User: A cysteine on one strand of the target, an integron gene cassette protein, sits in the middle of the site where a 63-residue minibinder is modelled.

Target: MKKFLSLMLGIISLNNVAYADDTFANLVIKMNGAGNNNTYFLCVEEGVGCVSIEAANHGRIYPLNPGTVENIVLINTRTLREYPTPLPASCAKPVNANQTLTMKGSIVKEANDKVYIRDLKCSVG

Starting binder: RLRLRFRLRVRFRLRGRRIEVEIEVEDEPVRRFPVNFDGEPPFVIVVDLKNGKVYIFLDALPQ

Computed backbone of the complex, before any changes:
């Protein structure tokens, strides 16, 4: 007997380029508290552009789609557990192409696998 | 055991470049695809079939 469940084509991320332009904003991240390991990445766009806190703290600048950030999550890179982080008003600003969104805060790990960003603040410039 | 395979087309922008990668994914809970582009830091496509999610990690993951 043959059990043959062949899935030939799946397009999950097609709309990451729904806008017609190649122009991006810039994302800069500076976080205290977790700069020496890659256990947690920060995702600003629902899994697109997840970045190492360690690399970001060393000055790497990341691409960001223009628009207003709606949510951010920390993700454990080993388990893929997501830790949603409340988004303060300073981070809910429109970001245009060629502008830079700078995110700063402190990553806190507490008991029972509770991880979040304290004092999160953003600036656009 | 059933083995399901499918193709995912992943499109994103990296530093003004339009990047499109097509990957073939087997029916495994999580799969990681390091991608090297000429002149760019590598990135990793992470497919989490358990939760039906695809992540684009712009930095190397610890092994």
């Amino acid at each position: 007997m043959k059990k043959f469940l062949s899935l030939m084509l799946g397009i999950i991320s097609l709309n990451n380029v729904a806008y017609a332009d190649d122009t991006f904003a810039n994302l800069v991240i500076k976080m205290n508290g977790a700069g020496n390991n890659n256990t947690y990445f920060l995702c600003v766009e629902e899994g697109v552009g997840c970045v190492s806190i360690e690399a970001a703290n060393h000055g790497r600048i990341y691409p960001l789609n223009p628009g207003t950030v709606e949510n951010i999550v920390l993700i454990n890179t080993r388990t893929l557990r997501e830790y949603p982080t409340p988004l303060p008003a300073s981070c809910a600003k429109p970001v245009n192409a060629n502008q830079t969104l700078t995110m700063k805060g402190s990553i806190v790990k507490e008991a029972n696998d509770k991880v979040y960003i304290r004092d999160l603040k953003c600036s656009v410039g | 055991r059933l083995r399901l395979r499918f193709r995912l087309r992943v499109r994103f922008r990296l530093r003004g470049r339009r990047i499109e990668v097509e990957i073939e994914v087997e029916d495994e809970p999580v799969r990681r695809f390091p991608v090297n582009f000429d002149g760019e830091p590598p990135f990793v496509i992470v497919v989490d079939l358990k939760n039906g999610k695809v992540y684009i990690f712009l930095d190397a993951l610890p092994q």

What holds them together?

Expert: Every structure and outcome here is a computational prediction, with nothing measured. Binder I56 and L58 make backbone hydrogen bonds with that cysteine, target C50, while binder Y55 and F57 cover neighboring hydrophobic residues. Each variant modifies the baseline, the best binder so far.

User: How would R13Q+E22R change the interaction with the target?

Expert: It likely wouldn't change it. In the baseline, binder R13 rests on target Y19 and F24, while binder E22 has no regular partner. The variant's placement is uncertain, so its contacts are unknown.

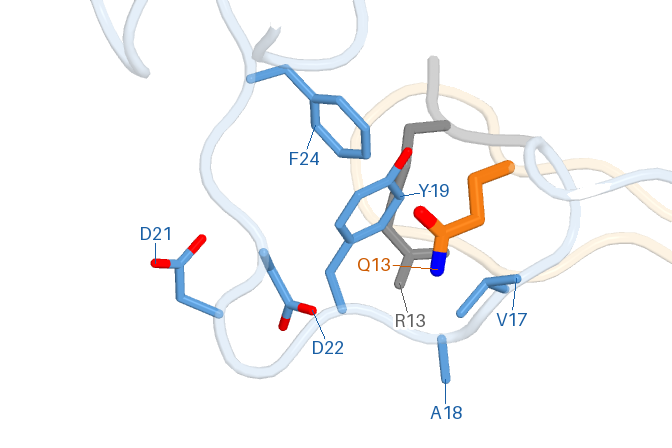
R13Q near target Y19 and F24, with the old side chain gray, the new one orange and target residues blue. Dashes in these pictures mark polar contacts in a single prediction; the text follows the consensus of the predictions, so the two can differ.

User: Explain briefly how F6H affects binding.

Expert: It leaves predicted binding as is. On the binder's first strand, F6 leans on target L7. The more polar histidine gives that up and the binder shifts, suggesting the contact is dispensable.

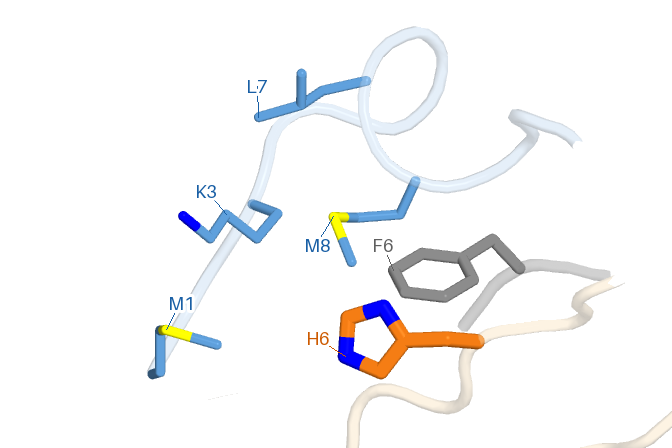
F6H beside target L7 and M8.

User: Would the binder bind better or worse after L2I+R5A+Y55I?

Expert: Worse, by prediction, with no dependable pose. Binder L2 and R5 have no lasting contacts, but Y55, on the fifth strand, covers target G47 and I75 and hydrogen-bonds to target E82. Isoleucine lacks both ring and hydroxyl, making it the likeliest cause, though it isn't tested alone.

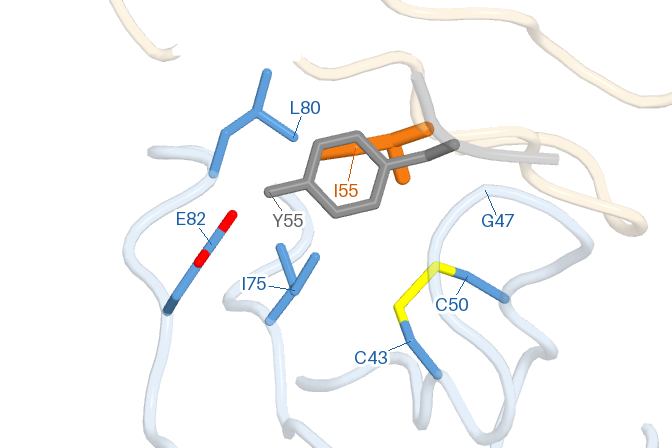
Y55I among target G47, I75 and E82.

User: Would L4F+E22T+L58Y disrupt binding?

Expert: No, predicted binding looks undisturbed. Binder F4 stays clear and T22 grazes target I11. Y58 keeps leucine's backbone bond to target C50, trades packing on target V51 for V48, and hydrogen-bonds to the V48 backbone. In the shifted pose, binder D59 loses target F41 and S52, so gains and losses may cancel.

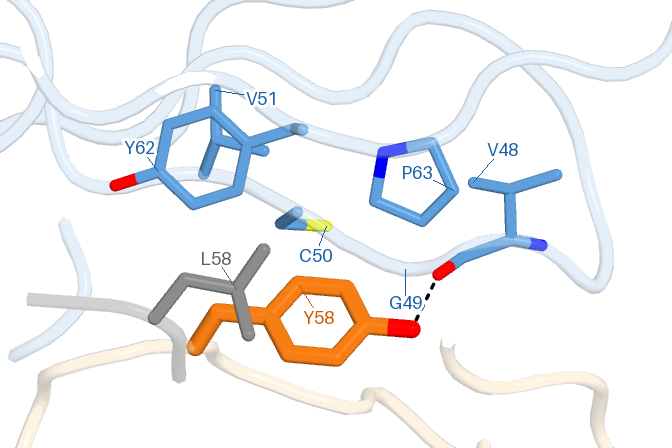
L58Y beside target V48, C50 and Y62.

User: Would R18Q leave the binder binding any differently from the baseline?

Expert: No, essentially no differently in the model. On the binder's second strand, R18 only brushes target A20. Glutamine settles against target Y19, but the pose moves and binder R13 leaves target F24.

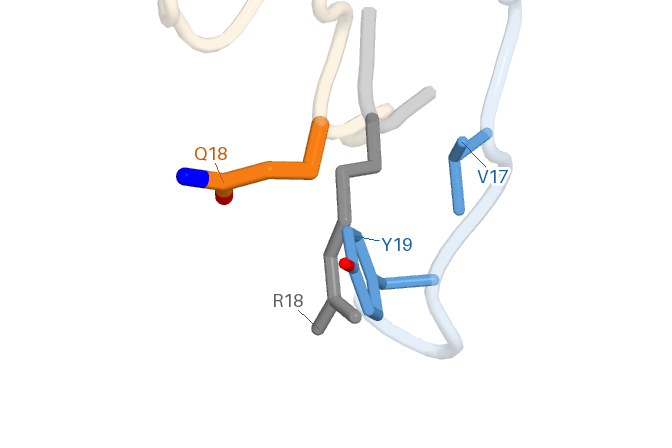
R18Q near target V17 and Y19, with the old binder overlaid on the new pose.

User: How would R13Y alter the interaction?

Expert: It probably wouldn't. Tyrosine could in principle lie against target Y19 and F24 as arginine does, but the model cannot place this variant reliably.

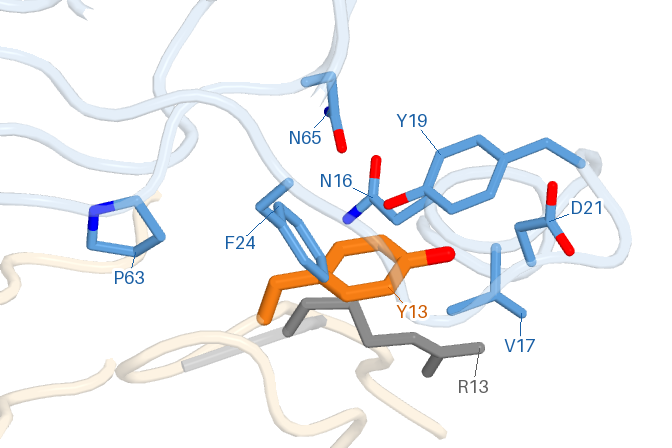
R13Y near target Y19 and F24, overlaid on the earlier pose.

User: What does R18K+I56R+L58M do?

Expert: Predicted binding stays level, though the pose is unresolved. Binder R18 is peripheral, whereas I56 and L58 pair with the target's C50 strand. Arginine and methionine could still make those backbone bonds, which may explain the tolerance.

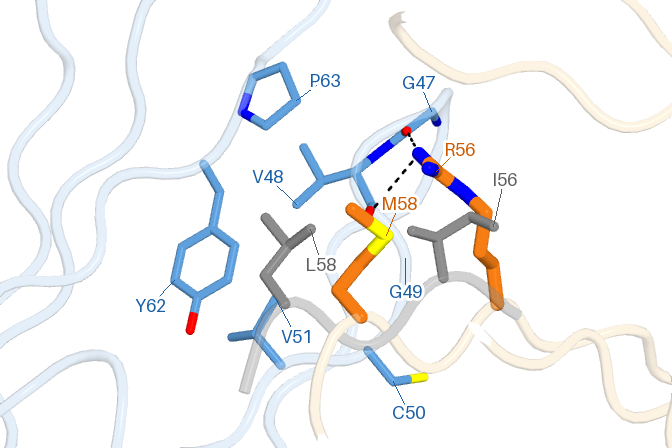
L58M and I56R along target V48, G49 and C50.

User: Is binding better or worse after V54D?

Expert: Worse, apparently, and no clear pose emerges. Binder V54 only skims target I12 and G47. Aspartate is charged and a poor strand former, so it may unsettle the fifth strand, which carries the main contacts.

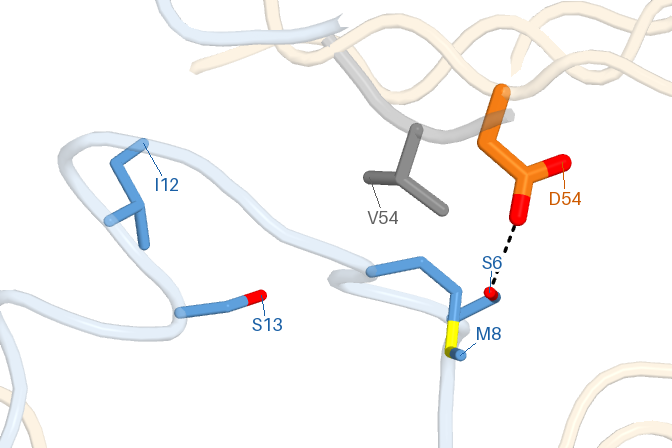
V54D near target M8, I12 and S13.

User: Would R18H disrupt binding?

Expert: No, it enhances predicted binding and becomes the baseline. Histidine merely grazes target N15 in place of A20, so the benefit seems to come from a shifted pose. Binder F12 reaches target V48, binder R13 swaps target F24 for packing and a backbone hydrogen bond with target N65, and binder R15 moves away from the like charge of target R60.

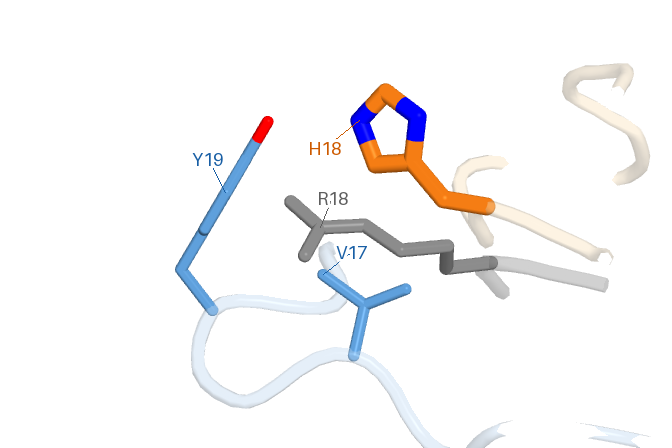
R18H near target V17 and Y19, with the old binder overlaid on the new pose.

User: Would V30M bind any differently from that baseline?

Expert: Yes, more weakly, the model suggests, without settling on a pose. V30, on the binder's third strand, sits against target L80. Methionine is also hydrophobic, but perhaps too long and flexible for that spot.

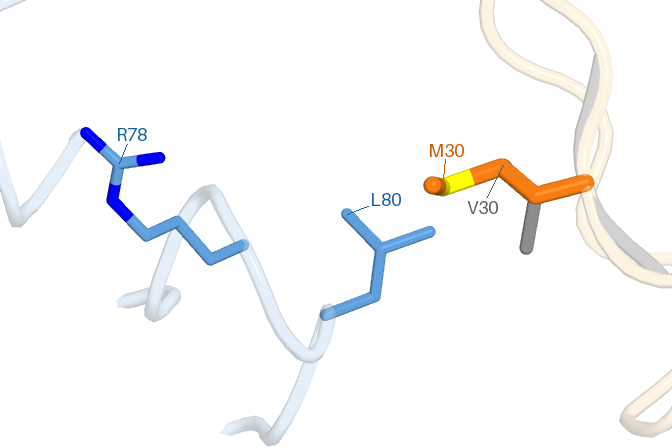
V30M beside target R78 and L80, overlaid on the earlier pose.

User: How would F37V change the interaction?

Expert: It is predicted to weaken it. From a binder loop, F37 covers target I12 and L14. Valine probably cannot reach as far across these hydrophobic residues, although its pose is uncertain.

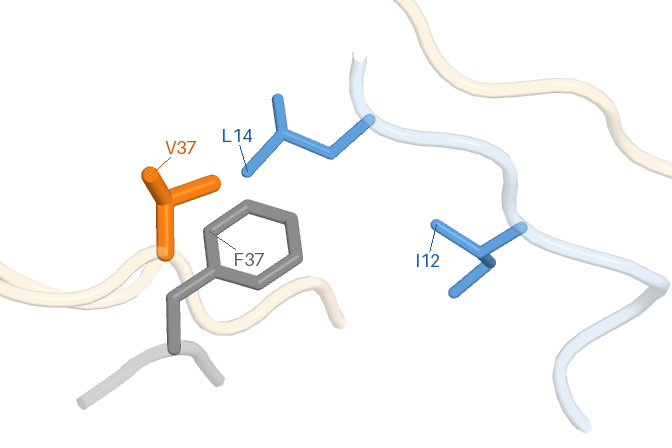
F37V facing target I12 and L14, overlaid on the earlier pose.

User: Briefly, how does R13Q+E22G+E26D affect binding?

Expert: It erodes computed binding and leaves the placement in doubt. Binder R13 now engages target N65, E22 brushes target I11, and E26 has no partner. Glutamine may lose the N65 packing, or glycine may loosen the second strand; the effects cannot be separated.

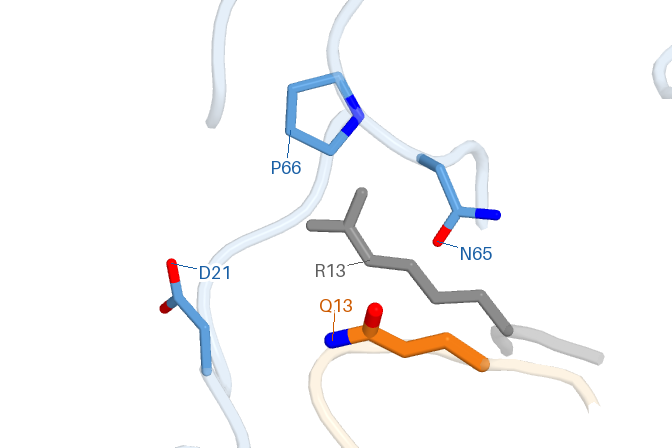
R13Q near target N65 and P66, overlaid on the earlier pose.

User: Better or worse after L14A?

Expert: Worse, according to the prediction. Binder L14 lightly touches target P63 and N65, and alanine reaches only P63. The gains seen with R18H reverse: binder F12 and R13 leave target V48 and N65, and binder R15 returns toward target R60. Leucine's bulk may support the more favorable pose.

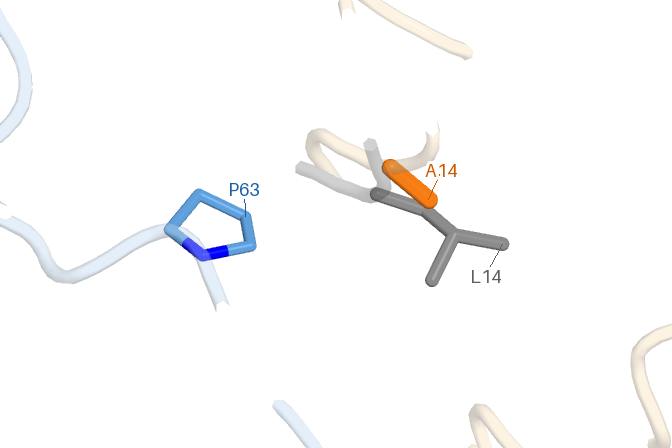
L14A beside target P63, with the old binder overlaid on the new pose.

User: Would E26D+R32Y+L61P disrupt binding?

Expert: No, modelled binding improves, and all three are carried forward. Binder D26 has no partner, Y32 loses arginine's hydrogen bond to the target T77 backbone, and P61 touches target F41 and T77 more lightly than leucine. The gains lie elsewhere, including backbone bonds from binder E22 to target S13 and from binder A60 to target N38. Proline may stiffen that loop, but no single substitution can be credited.

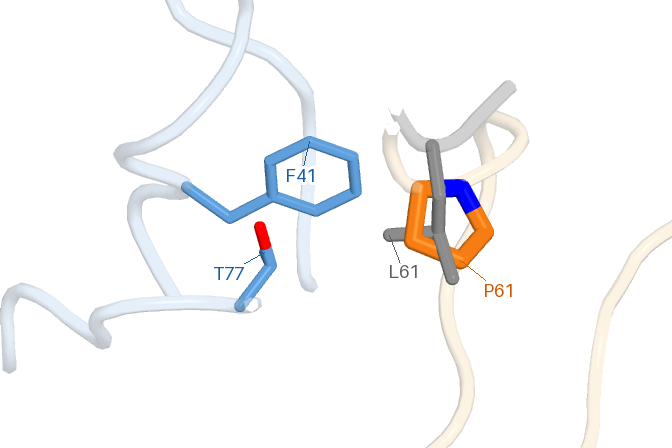
L61P beside target F41 and T77.

User: Would V21F bind any differently from the baseline?

Expert: No, about equally in the prediction. On the binder's second strand, V21 lies against target I12 and L14, which phenylalanine fails to engage. Binder E22 loses its bond to target S13, perhaps offset by binder I56 regaining a backbone bond to target G49.

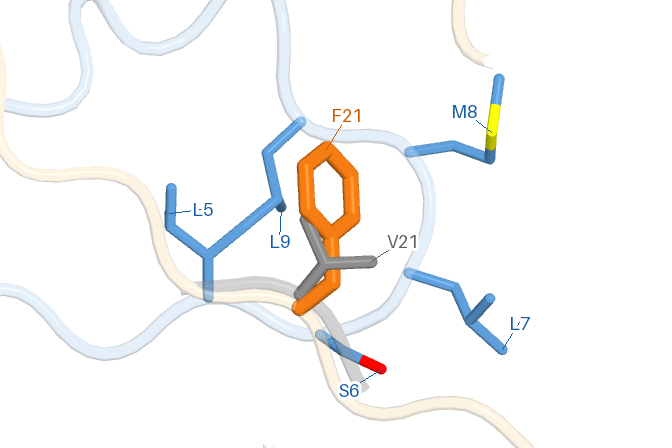
V21F near target L5 through L9, with the old binder overlaid on the new pose.

User: How would R3E+I56L change the interaction?

Expert: It likely wouldn't. Binder position 3 makes no lasting contact with either charge. L56 gives up isoleucine's packing on target V48 and backbone bond to target G47, but keeps the bond to target C50, which may be the one that matters.

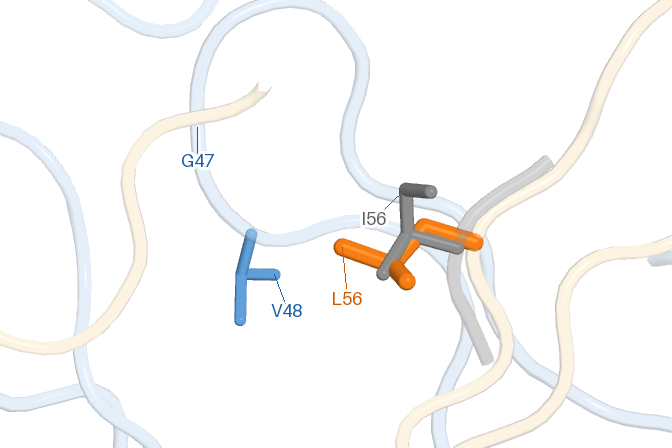
I56L beside target G47 and V48.

User: Explain briefly what R31N+E40L does to binding.

Expert: It boosts predicted binding greatly, and the pair joins the baseline. Neither position, on the binder's third strand and a following loop, steadily touches the target before or after. The pose shifts, bringing binder P62 onto target T77 and moving binder L58 from target G49 and P63 to V48. These contacts don't explain so large a gain.

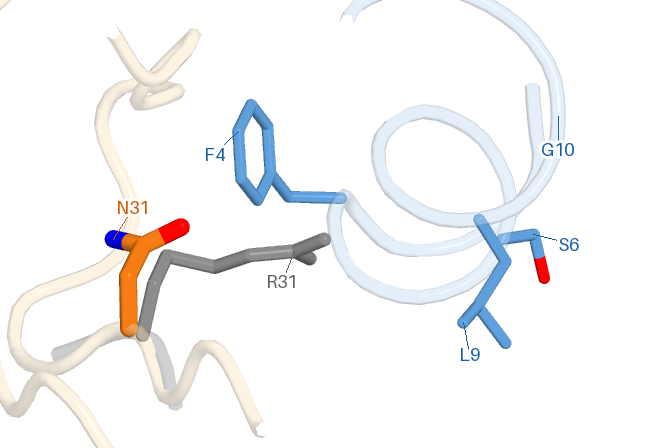
R31N with target F4, S6, L9 and G10.

User: Would binding be better or worse after R17W+P41L+Y55W?

Expert: Far worse, as modelled. Binder W17 abandons arginine's packing on target V17 and hydrogen bond to target Y19 for contact with target L14 and N16. Binder L41 presses on target P63, which proline only brushes. W55 spreads onto target C43 and G47 but loses tyrosine's hydrogen bond to target E82. Added hydrophobic bulk may not repay the lost polar bonds, though the blame cannot be divided.

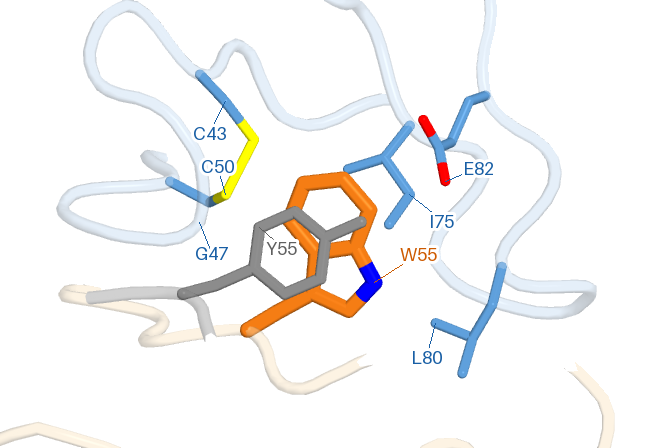
Y55W among target C43, C50, I75 and E82.

User: Which design is best overall, and what does this target want?

Expert: The best carries R18H+E26D+R31N+R32Y+E40L+L61P, with a confidently modelled interface and far better predicted binding than the start.

Final binder: RLRLRFRLRVRFRLRGRHIEVEIEVDDEPVNYFPVNFDGLPPFVIVVDLKNGKVYIFLDAPPQ

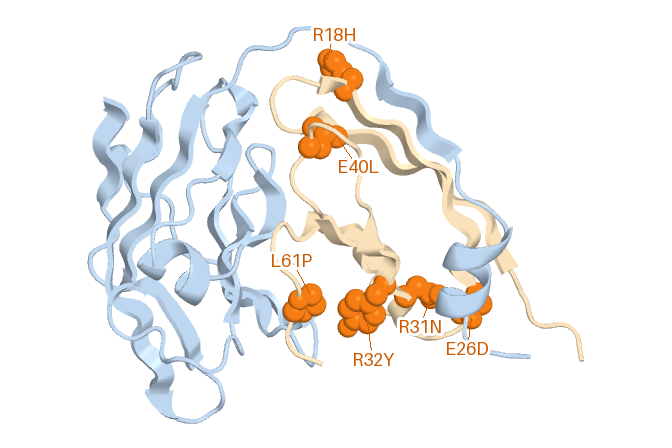
The final complex, target pale blue and binder pale orange, with substituted side chains as orange spheres.

The predictions favor backbone pairing from binder positions 56 and 58 to target C50, with some freedom in their side chains. Around that, they favor tyrosine at binder 55, covering target I75 and bonding to E82, and an aromatic ring at binder 57 on target F41 and I75. Binder K53 and D59 supply complementary charges for target E82 and R60, although neither they nor F57 are varied here.

At the binder's edges, they favor compact V30 against target L80, hydrophobic bulk at L14 and F37, histidine at 18, and probably R17 for target Y19. They argue against aspartate at binder 54, shrinking 14 or 37, lengthening 30, and, less certainly, giving up the hydroxyl at 55.